The target was a thioredoxin-like fold domain-containing protein from the Bacteroidota/Chlorobiota group.

Target sequence: MKTEVKILHSSCCATGSPIKAHIEKVAENNNINVDIEEFSELKDTMVYGTMTFPSIVVNGKVYDYKKYWTEEKLLSIL

Starting minibinder sequence: GNNEEAEERRRELIRMLRLLRRLIIRVIAKIREIMRRLESEEDREEVREYRAVLMEYIREFRKLVRELRALQ

Predicted structure:
């Protein structure tokens, strides 16, 4: 019942960014259970094959967060 | 032991280098795709963003090559 979300940050960014809080808020407002992990080391993020940062991985697919951050877009993939 | 740990690290580095090479090629292909259409400021910003990612991957690739050479 939980949707697993991975947040892929560029190598310079710290965990606990506003991205996690935003996704949690959207999920909570829509009664979606999420489990969010954040990665910022390139060795950990590159395994997902992202070409953009920040990215999110949902259901094994990588999304450009700059294009998917809106509530409508997030709901379409969560 | 130490020999087994060094060999495992070497194999890990080779896997990481192969992945980075594939990512670098993919990002270059994406940049070339966008440059064919360069019709807007949005396209130019997108190219700049992909170039930044490309530089990160190339920098990591060079770092890992140095590390791999140090294990020999």
């Amino acid at each position: 019942m939980k949707t697993e979300v991975k947040i892929l940050h560029s190598s310079c960014c710290a965990t606990g960014s506003p991205i996690k809080a935003h996704i949690e808020k959207v999920a909570e407002n829509n009664n979606i259970n999420v489990d969010i992990e954040e990665f910022s080391e390139l060795k950990d993020t590159m395994v997902y094959g992202t070409m953009t940062f920040p990215s999110i991985v949902v259901n094994g697919k990588v999304y450009d967060y700059k294009k998917y951050w809106t509530e409508e877009k997030l709901l379409s993939i969560l | 032991g130490n020999n087994e740990e060094a060999e495992e690290r070497r194999r890990e580095l080779i896997r990481m280098l192969r992945l980075l090479r594939r990512l670098i090629i993919r990002v270059i292909a994406k940049i070339r795709e966008i440059m064919r259409r360069l019709e807007s400021e949005e396209d130019r910003e997108e190219v700049r963003e992909y170039r930044a990612v490309l530089m990160e991957y190339i920098r990591e690739f060079r770092k890992l090559v140095r590390e791999l050479r140090a294990l020999q």

All structures and binding outcomes described here were computed, not measured.

## Candidate 1: positions 46 and 57

The first candidate changed glutamate 46 to tyrosine and tyrosine 57 to methionine, both on the binder's second helix. Honestly, the prediction looked like a wash, so the starting design stayed the best so far. Tyr46 gave up a salt bridge to target Lys67 and found no steady partner. Met57 lost a hydrogen bond to the target's Thr50 backbone, but kept Leu42 and added Met51, which may have offset the losses.

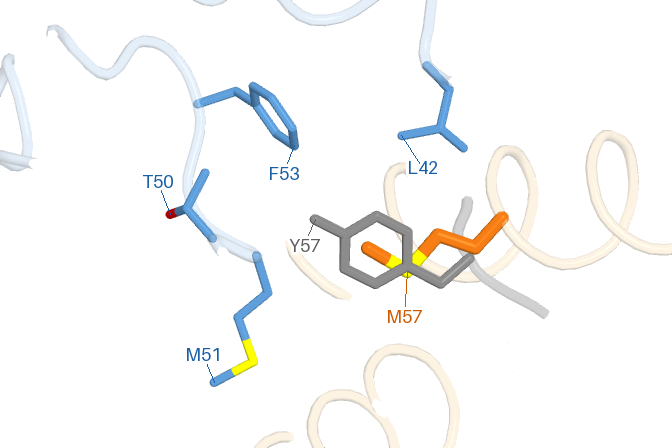
Tyrosine 57 to methionine, with the old side chain in gray, the new one in orange, and target Leu42, Thr50, Met51 and Phe53 in blue. The close-ups each come from a single predicted structure, whose polar contacts are dashed; the text goes by what most predictions agree on, which may be fewer bonds.

## Candidate 2: positions 20 and 30

With leucine 20 to glutamate and lysine 30 to methionine on the first helix, the binder was expected to bind far less avidly than the best design so far. It could not be placed reliably on the target. Leu20 had rested against target Met46, while Lys30 had no steady contact. Putting a charge against that greasy methionine was the likelier problem, though neither substitution was tried alone.

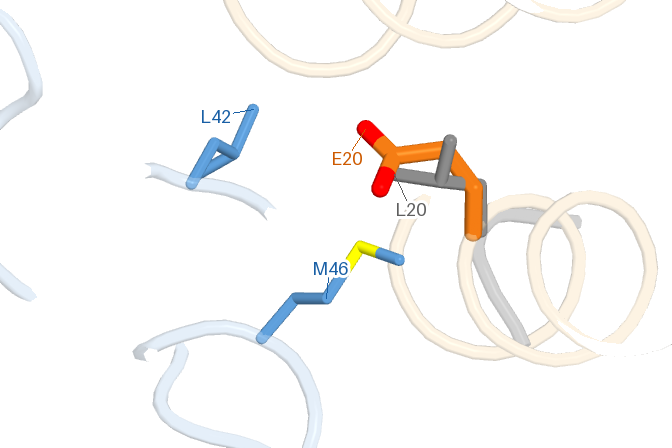
Leucine 20 to glutamate, overlaid on the earlier design's pose beside target Leu42 and Met46.

## Candidate 3: position 57

Changing tyrosine 57 to tryptophan was predicted to leave binding intact. The larger ring lost the hydrogen bond to the target's Thr50 backbone, but covered Met51 and Phe53 as well as Leu42. Among other adjustments, binder Leu20 shifted from target Met46 to Leu42. Broader nonpolar contact seemed a fair trade for the hydrogen bond, but without a gain the substitution was not kept.

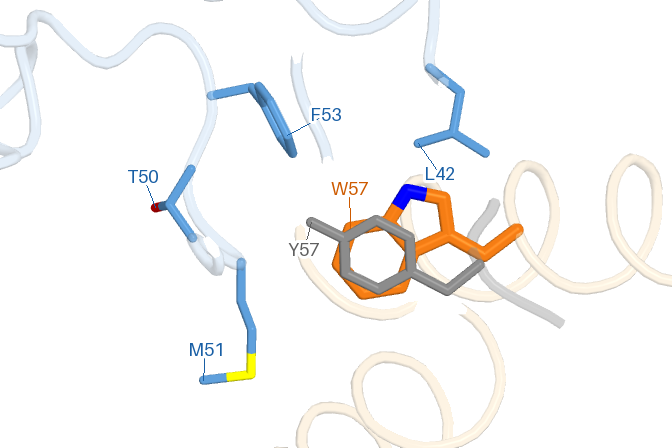
Tyrosine 57 to tryptophan, with target Leu42, Thr50, Met51 and Phe53.

## Candidate 4: position 53

According to the prediction, valine 53 to tryptophan made the binder worse at holding the target. This second-helix position kept target Met51 and Phe53 and added Ser10. Elsewhere, though, binder Leu19 came off target Met46 and Val47, and binder Glu49 lost its salt bridge to target Lys66. So much bulk in the middle of the interface probably pushed other parts out of place.

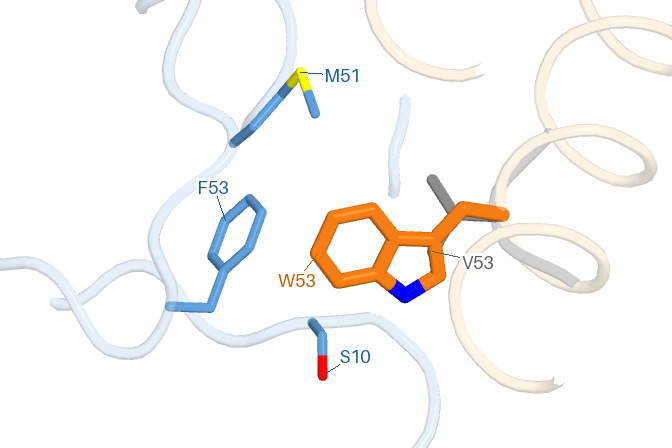
Valine 53 to tryptophan near target Ser10, Met51 and Phe53, with the old binder overlaid on the new pose.

## Candidate 5: position 46

Upon changing glutamate 46 to aspartate, the modelled complex formed about as readily, and the starting design stayed. Aspartate is one carbon shorter, yet it still made the salt bridge to target Lys67. The long, flexible lysine could presumably meet either acid.

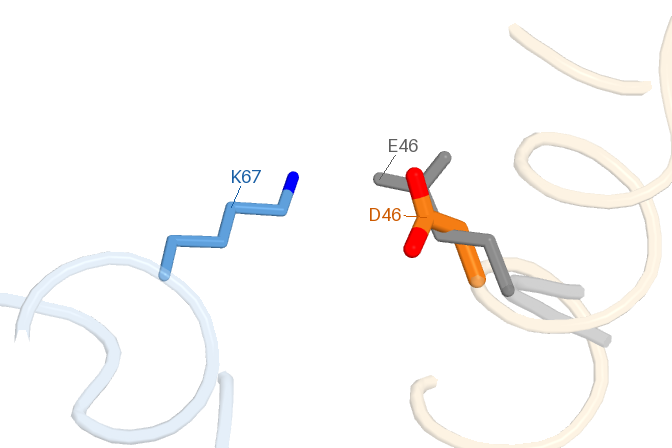
Glutamate 46 to aspartate, opposite target Lys67.

## Candidate 6: position 60

Next came glutamate 60 to tryptophan, further along the second helix. Honestly, this mutant looked like a step backward in the prediction. Trp60 kept the contact with target Leu42 and added Lys43, but binder Arg26 lost its hydrogen bond to the target's Gly49 backbone. The large ring may have altered how the binder sat, costing more than it gained locally.

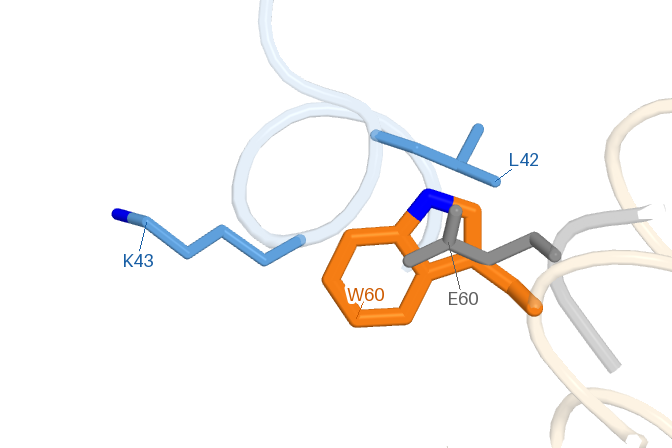
Glutamate 60 to tryptophan, beside target Leu42 and Lys43.

## Candidate 7: positions 16 and 64

The mutant combining methionine 16 to leucine with leucine 64 to serine was expected to bind far less avidly than the best design so far. No dependable bound arrangement emerged. Met16 had reached from the first helix to target Lys43 and Met46, whereas Leu64, on the second, had no steady target contact. Leucine may have lacked methionine's reach, or serine may have weakened the binder's own core; the pair could not distinguish these explanations.

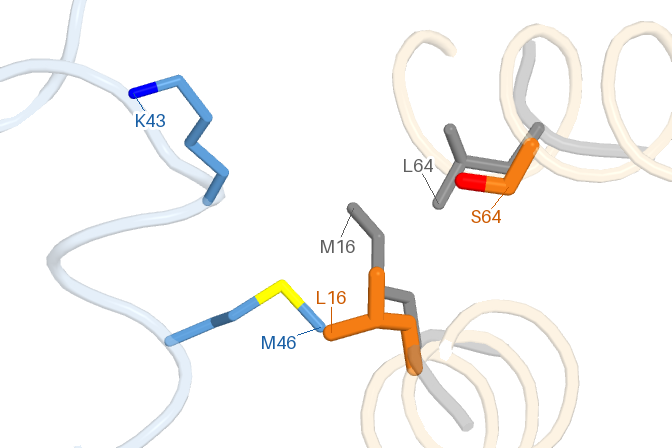
Methionine 16 to leucine and leucine 64 to serine, with target Lys43 and Met46.

## Candidate 8: positions 50 and 57

Introducing tyrosine 50 to leucine and tyrosine 57 to isoleucine lowered predicted binding. Tyr50 had lain against target Met51 and Thr52, but Leu50 only grazed Met51. Ile57 kept target Leu42 without the hydrogen bond to Thr50, and binder Val53 slipped off target Met51. The smaller side chains probably covered this loop less well than the rings had.

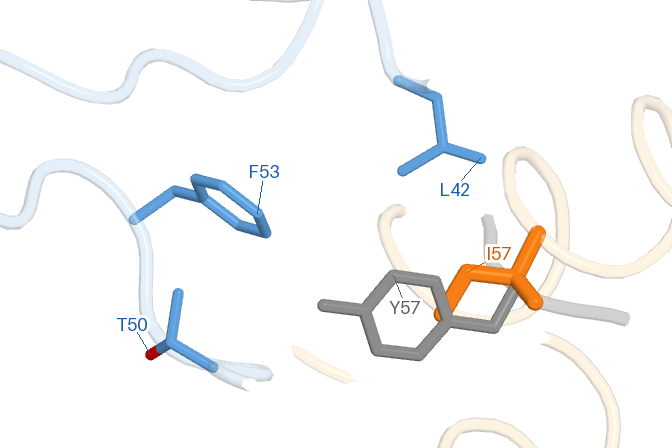
Tyrosine 57 to isoleucine, with target Leu42, Thr50 and Phe53.

## Candidate 9: positions 49 and 50

According to the prediction, glutamate 49 to arginine together with tyrosine 50 to phenylalanine made the binder worse at holding the target. Arg49 replaced a salt bridge to target Lys66 with a positive charge close to that same lysine. Phe50 kept target Met51 but lost Thr52, and binder Val53 lost target Phe53. Charge repulsion was a plausible cause, although removing the tyrosine hydroxyl could also have contributed.

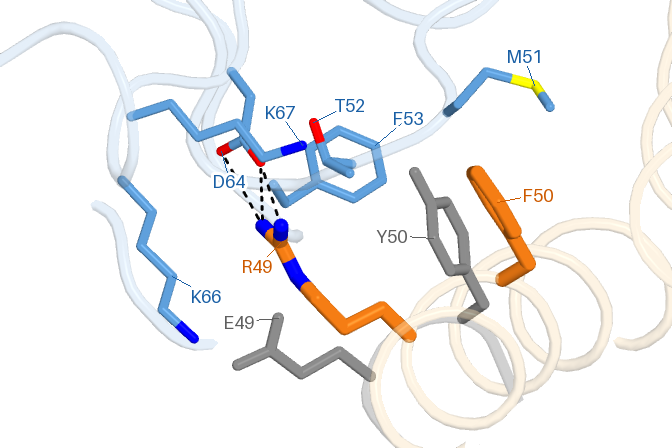
Glutamate 49 to arginine and tyrosine 50 to phenylalanine, with target residues including Met51, Thr52 and Lys66.

## Candidate 10: positions 26 and 57

Upon changing arginine 26 to proline and tyrosine 57 to leucine, the complex was predicted to form far less readily, and its geometry was uncertain. Both original residues had hydrogen-bonded to the target's backbone, Arg26 at Gly49 and Tyr57 at Thr50. Neither new side chain could do that. Proline also lacks the amide hydrogen a helix relies on, so it may well have distorted the first helix.

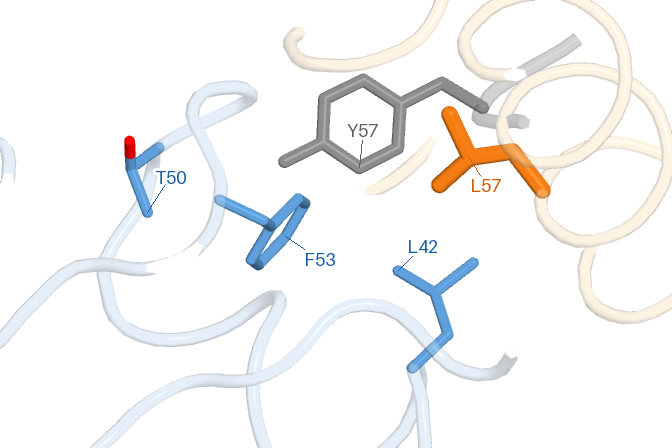
Tyrosine 57 to leucine, with target Leu42, Thr50 and Phe53.

## Candidate 11: positions 16 and 26

This candidate changed methionine 16 to valine and arginine 26 to leucine. Honestly, the computed result looked like a step backward. The shorter Val16 kept target Met46 but lost Lys43, while Leu26 dropped the hydrogen bond to target Gly49 and merely brushed Met51. Binder Leu19 also left target Val47. Together these suggested a looser fit along the first helix, without showing which substitution mattered more.

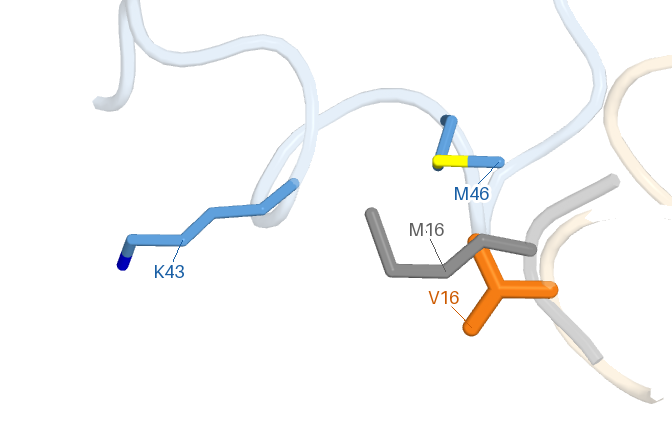
Methionine 16 to valine, beside target Lys43 and Met46.

## Candidate 12: position 57

With tyrosine 57 to isoleucine alone, the binder was expected to bind less avidly than the best design so far. Ile57 retained target Leu42 and lost the hydrogen bond to Thr50. Methionine and tryptophan had lost that bond too, in candidates that held level, but both had reached target Met51. Isoleucine, short and branched near the backbone, apparently offered too little in return.

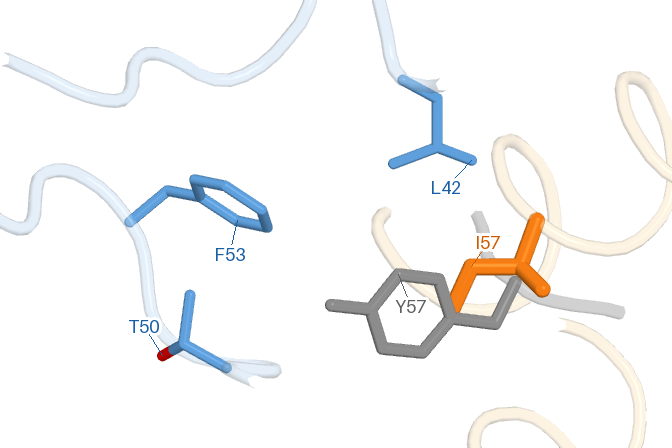
Tyrosine 57 to isoleucine, near target Leu42, Thr50 and Phe53.

## Candidate 13: position 53

Changing valine 53 to histidine left predicted binding intact, and the substitution was not carried forward. His53 kept target Phe53 and exchanged Met51 for Cys12. The binder also lost Glu49's salt bridge to target Lys66, Tyr50's contact with target Thr52 and Tyr57's hydrogen bond to target Thr50. The contacts did not readily explain why those losses cost so little.

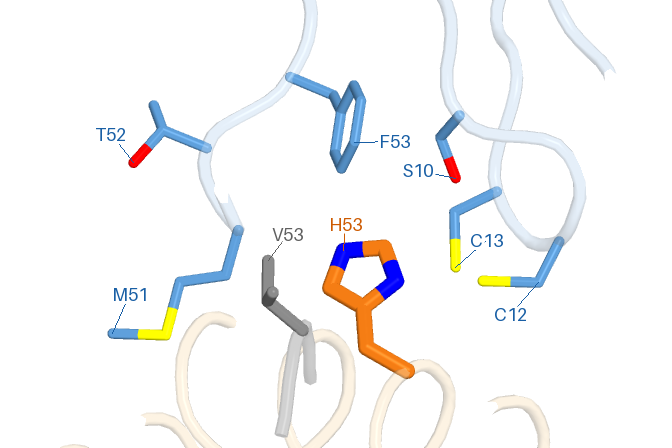
Valine 53 to histidine, with target residues including Cys12, Met51 and Phe53.

## Candidate 14: position 19

According to the prediction, leucine 19 to tryptophan made the binder no better or worse at holding the target. From the first helix, Trp19 still covered target Met46 and Val47, and it added a hydrogen bond to the Met46 backbone. That bond may simply have replaced one with water. The starting design remained the best so far.

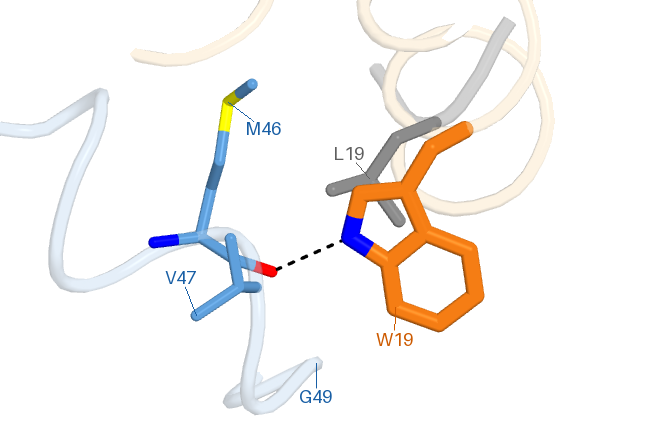
Leucine 19 to tryptophan, with target Met46, Val47 and Gly49.

## Candidate 15: position 56

Upon changing glutamate 56 to methionine, the modelled complex formed more readily, and this became the best design so far. Glu56, on the second helix, had hydrogen-bonded to target Ser11. Met56 instead settled against target Ser10 and Phe53. A flexible, nonpolar side chain probably suited the aromatic ring better than a carboxylate, which is costly to pull out of water.

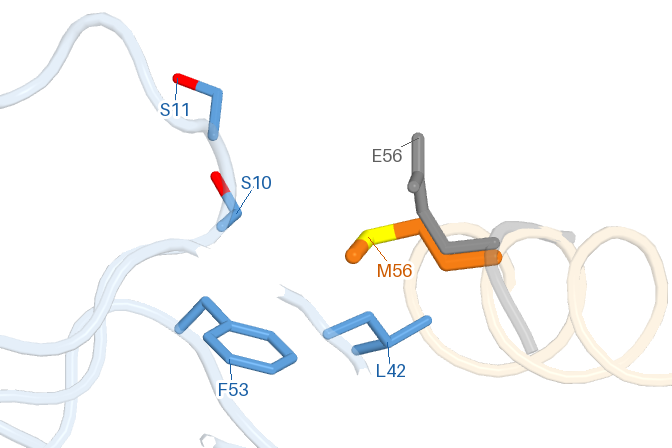
Glutamate 56 to methionine, with target Ser10, Ser11, Leu42 and Phe53.

## Candidate 16: positions 19 and 20

Leucine 19 to phenylalanine and leucine 20 to tryptophan were added to the Met56 design. Honestly, the prediction looked like a large step backward, with no trustworthy placement on the target. Both leucines had fitted against target Met46. Since position 19 had already tolerated tryptophan, crowding at position 20, or from adjacent rings, seemed the likelier explanation.

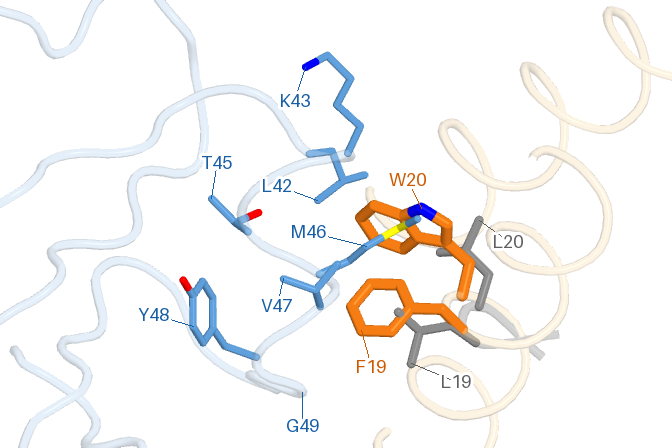
Leucine 19 to phenylalanine and leucine 20 to tryptophan, overlaid on the earlier design's pose near target Leu42, Met46 and Val47.

## Candidate 17: positions 26 and 53

The mutant carrying arginine 26 to methionine and valine 53 to asparagine was expected to bind less avidly than the best design so far. Met26 lost arginine's hydrogen bond and only skimmed target Gly49 and Met51. Asn53 gained a hydrogen bond to the target's Met51 backbone but gave up valine's nonpolar contacts with Met51 and Phe53. The new bond apparently could not repay the combined losses.

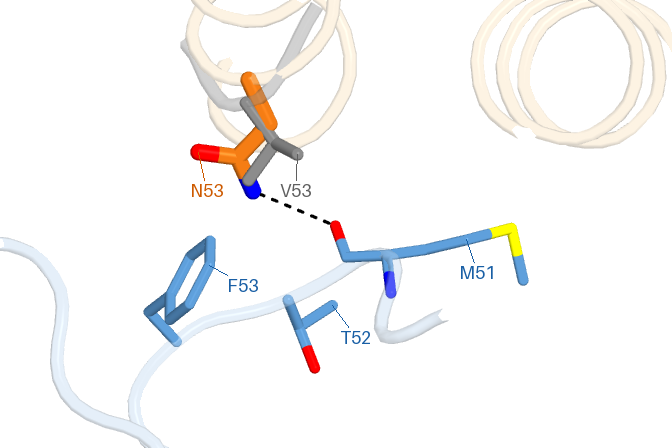
Valine 53 to asparagine, with target Met51, Thr52 and Phe53.

## Candidate 18: position 28

Changing isoleucine 28 to threonine was predicted to leave binding intact. Neither side chain made steady contact with the target from this first-helix position, which probably explained the indifference. Ile28 was retained.

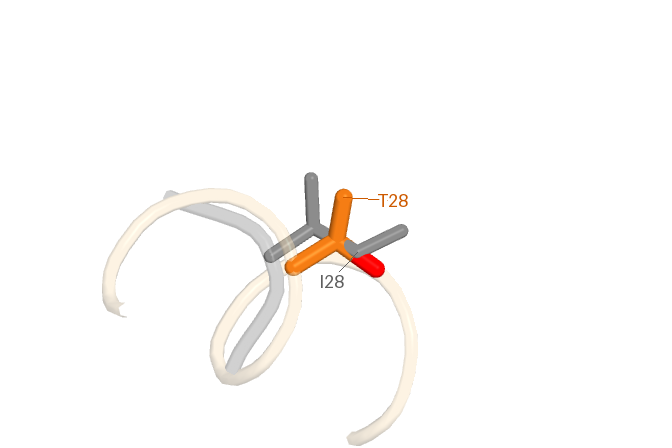
Isoleucine 28 to threonine, with no target residue near enough to show.

## Candidate 19: positions 60 and 65

According to the prediction, glutamate 60 to phenylalanine with valine 65 to alanine made the binder better at holding the target, and both were kept. Glu60 had touched only target Leu42, whereas Phe60 spread across Leu42, Lys43 and Met46. Binder position 65 had no steady target contact before or after, making Phe60 the likelier contributor, though it was not isolated. Tryptophan at 60 had missed target Met46, so the smaller ring may have fitted better, but that earlier candidate also lacked Met56 and Ala65.

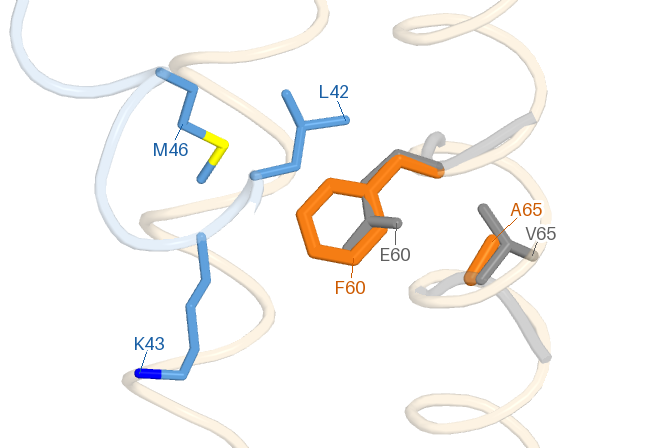
Glutamate 60 to phenylalanine and valine 65 to alanine, with target Leu42, Lys43 and Met46.

## The resulting design

Candidate 19 was the best overall, with predicted binding far better than the start and a confidently modelled interface. It carried glutamate 56 to methionine, glutamate 60 to phenylalanine and valine 65 to alanine.

Final sequence: GNNEEAEERRRELIRMLRLLRRLIIRVIAKIREIMRRLESEEDREEVREYRAVLMMYIRFFRKLARELRALQ

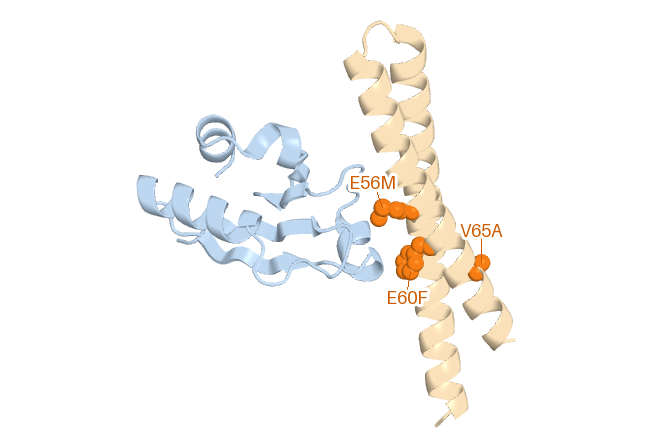
The whole final complex, with the target in pale blue, the binder in pale orange and the side chains that differ from the start as orange spheres.

## What the predictions favored

The predictions favored a largely nonpolar face over target Leu42, Met46, Met51 and Phe53. On the binder's first helix, Met16, Leu19, Leu20 and Leu23 gathered around target Met46, while Val27 and Lys30 met target Met51. The second helix did best with tyrosine at 50, a modest side chain such as valine at 53, methionine at 56, tyrosine or another far-reaching residue at 57, and phenylalanine at 60.

Individual polar contacts seemed more negotiable. Either acid at binder position 46 paired with target Lys67. In the final model, binder Arg26 no longer made a steady contact, and binder Glu49 sat near the like-charged target Asp64.

Extra bulk was no general solution, since tryptophan at 53 or 60 lowered predicted binding, and shrinking to isoleucine at 57 did too. On the less certain evidence of paired substitutions, the predictions also argued against charge or a large ring at 20, shorter side chains at 16, a positive residue at 49, and changes that could unsettle the binder's fold, such as proline at 26 or serine at 64.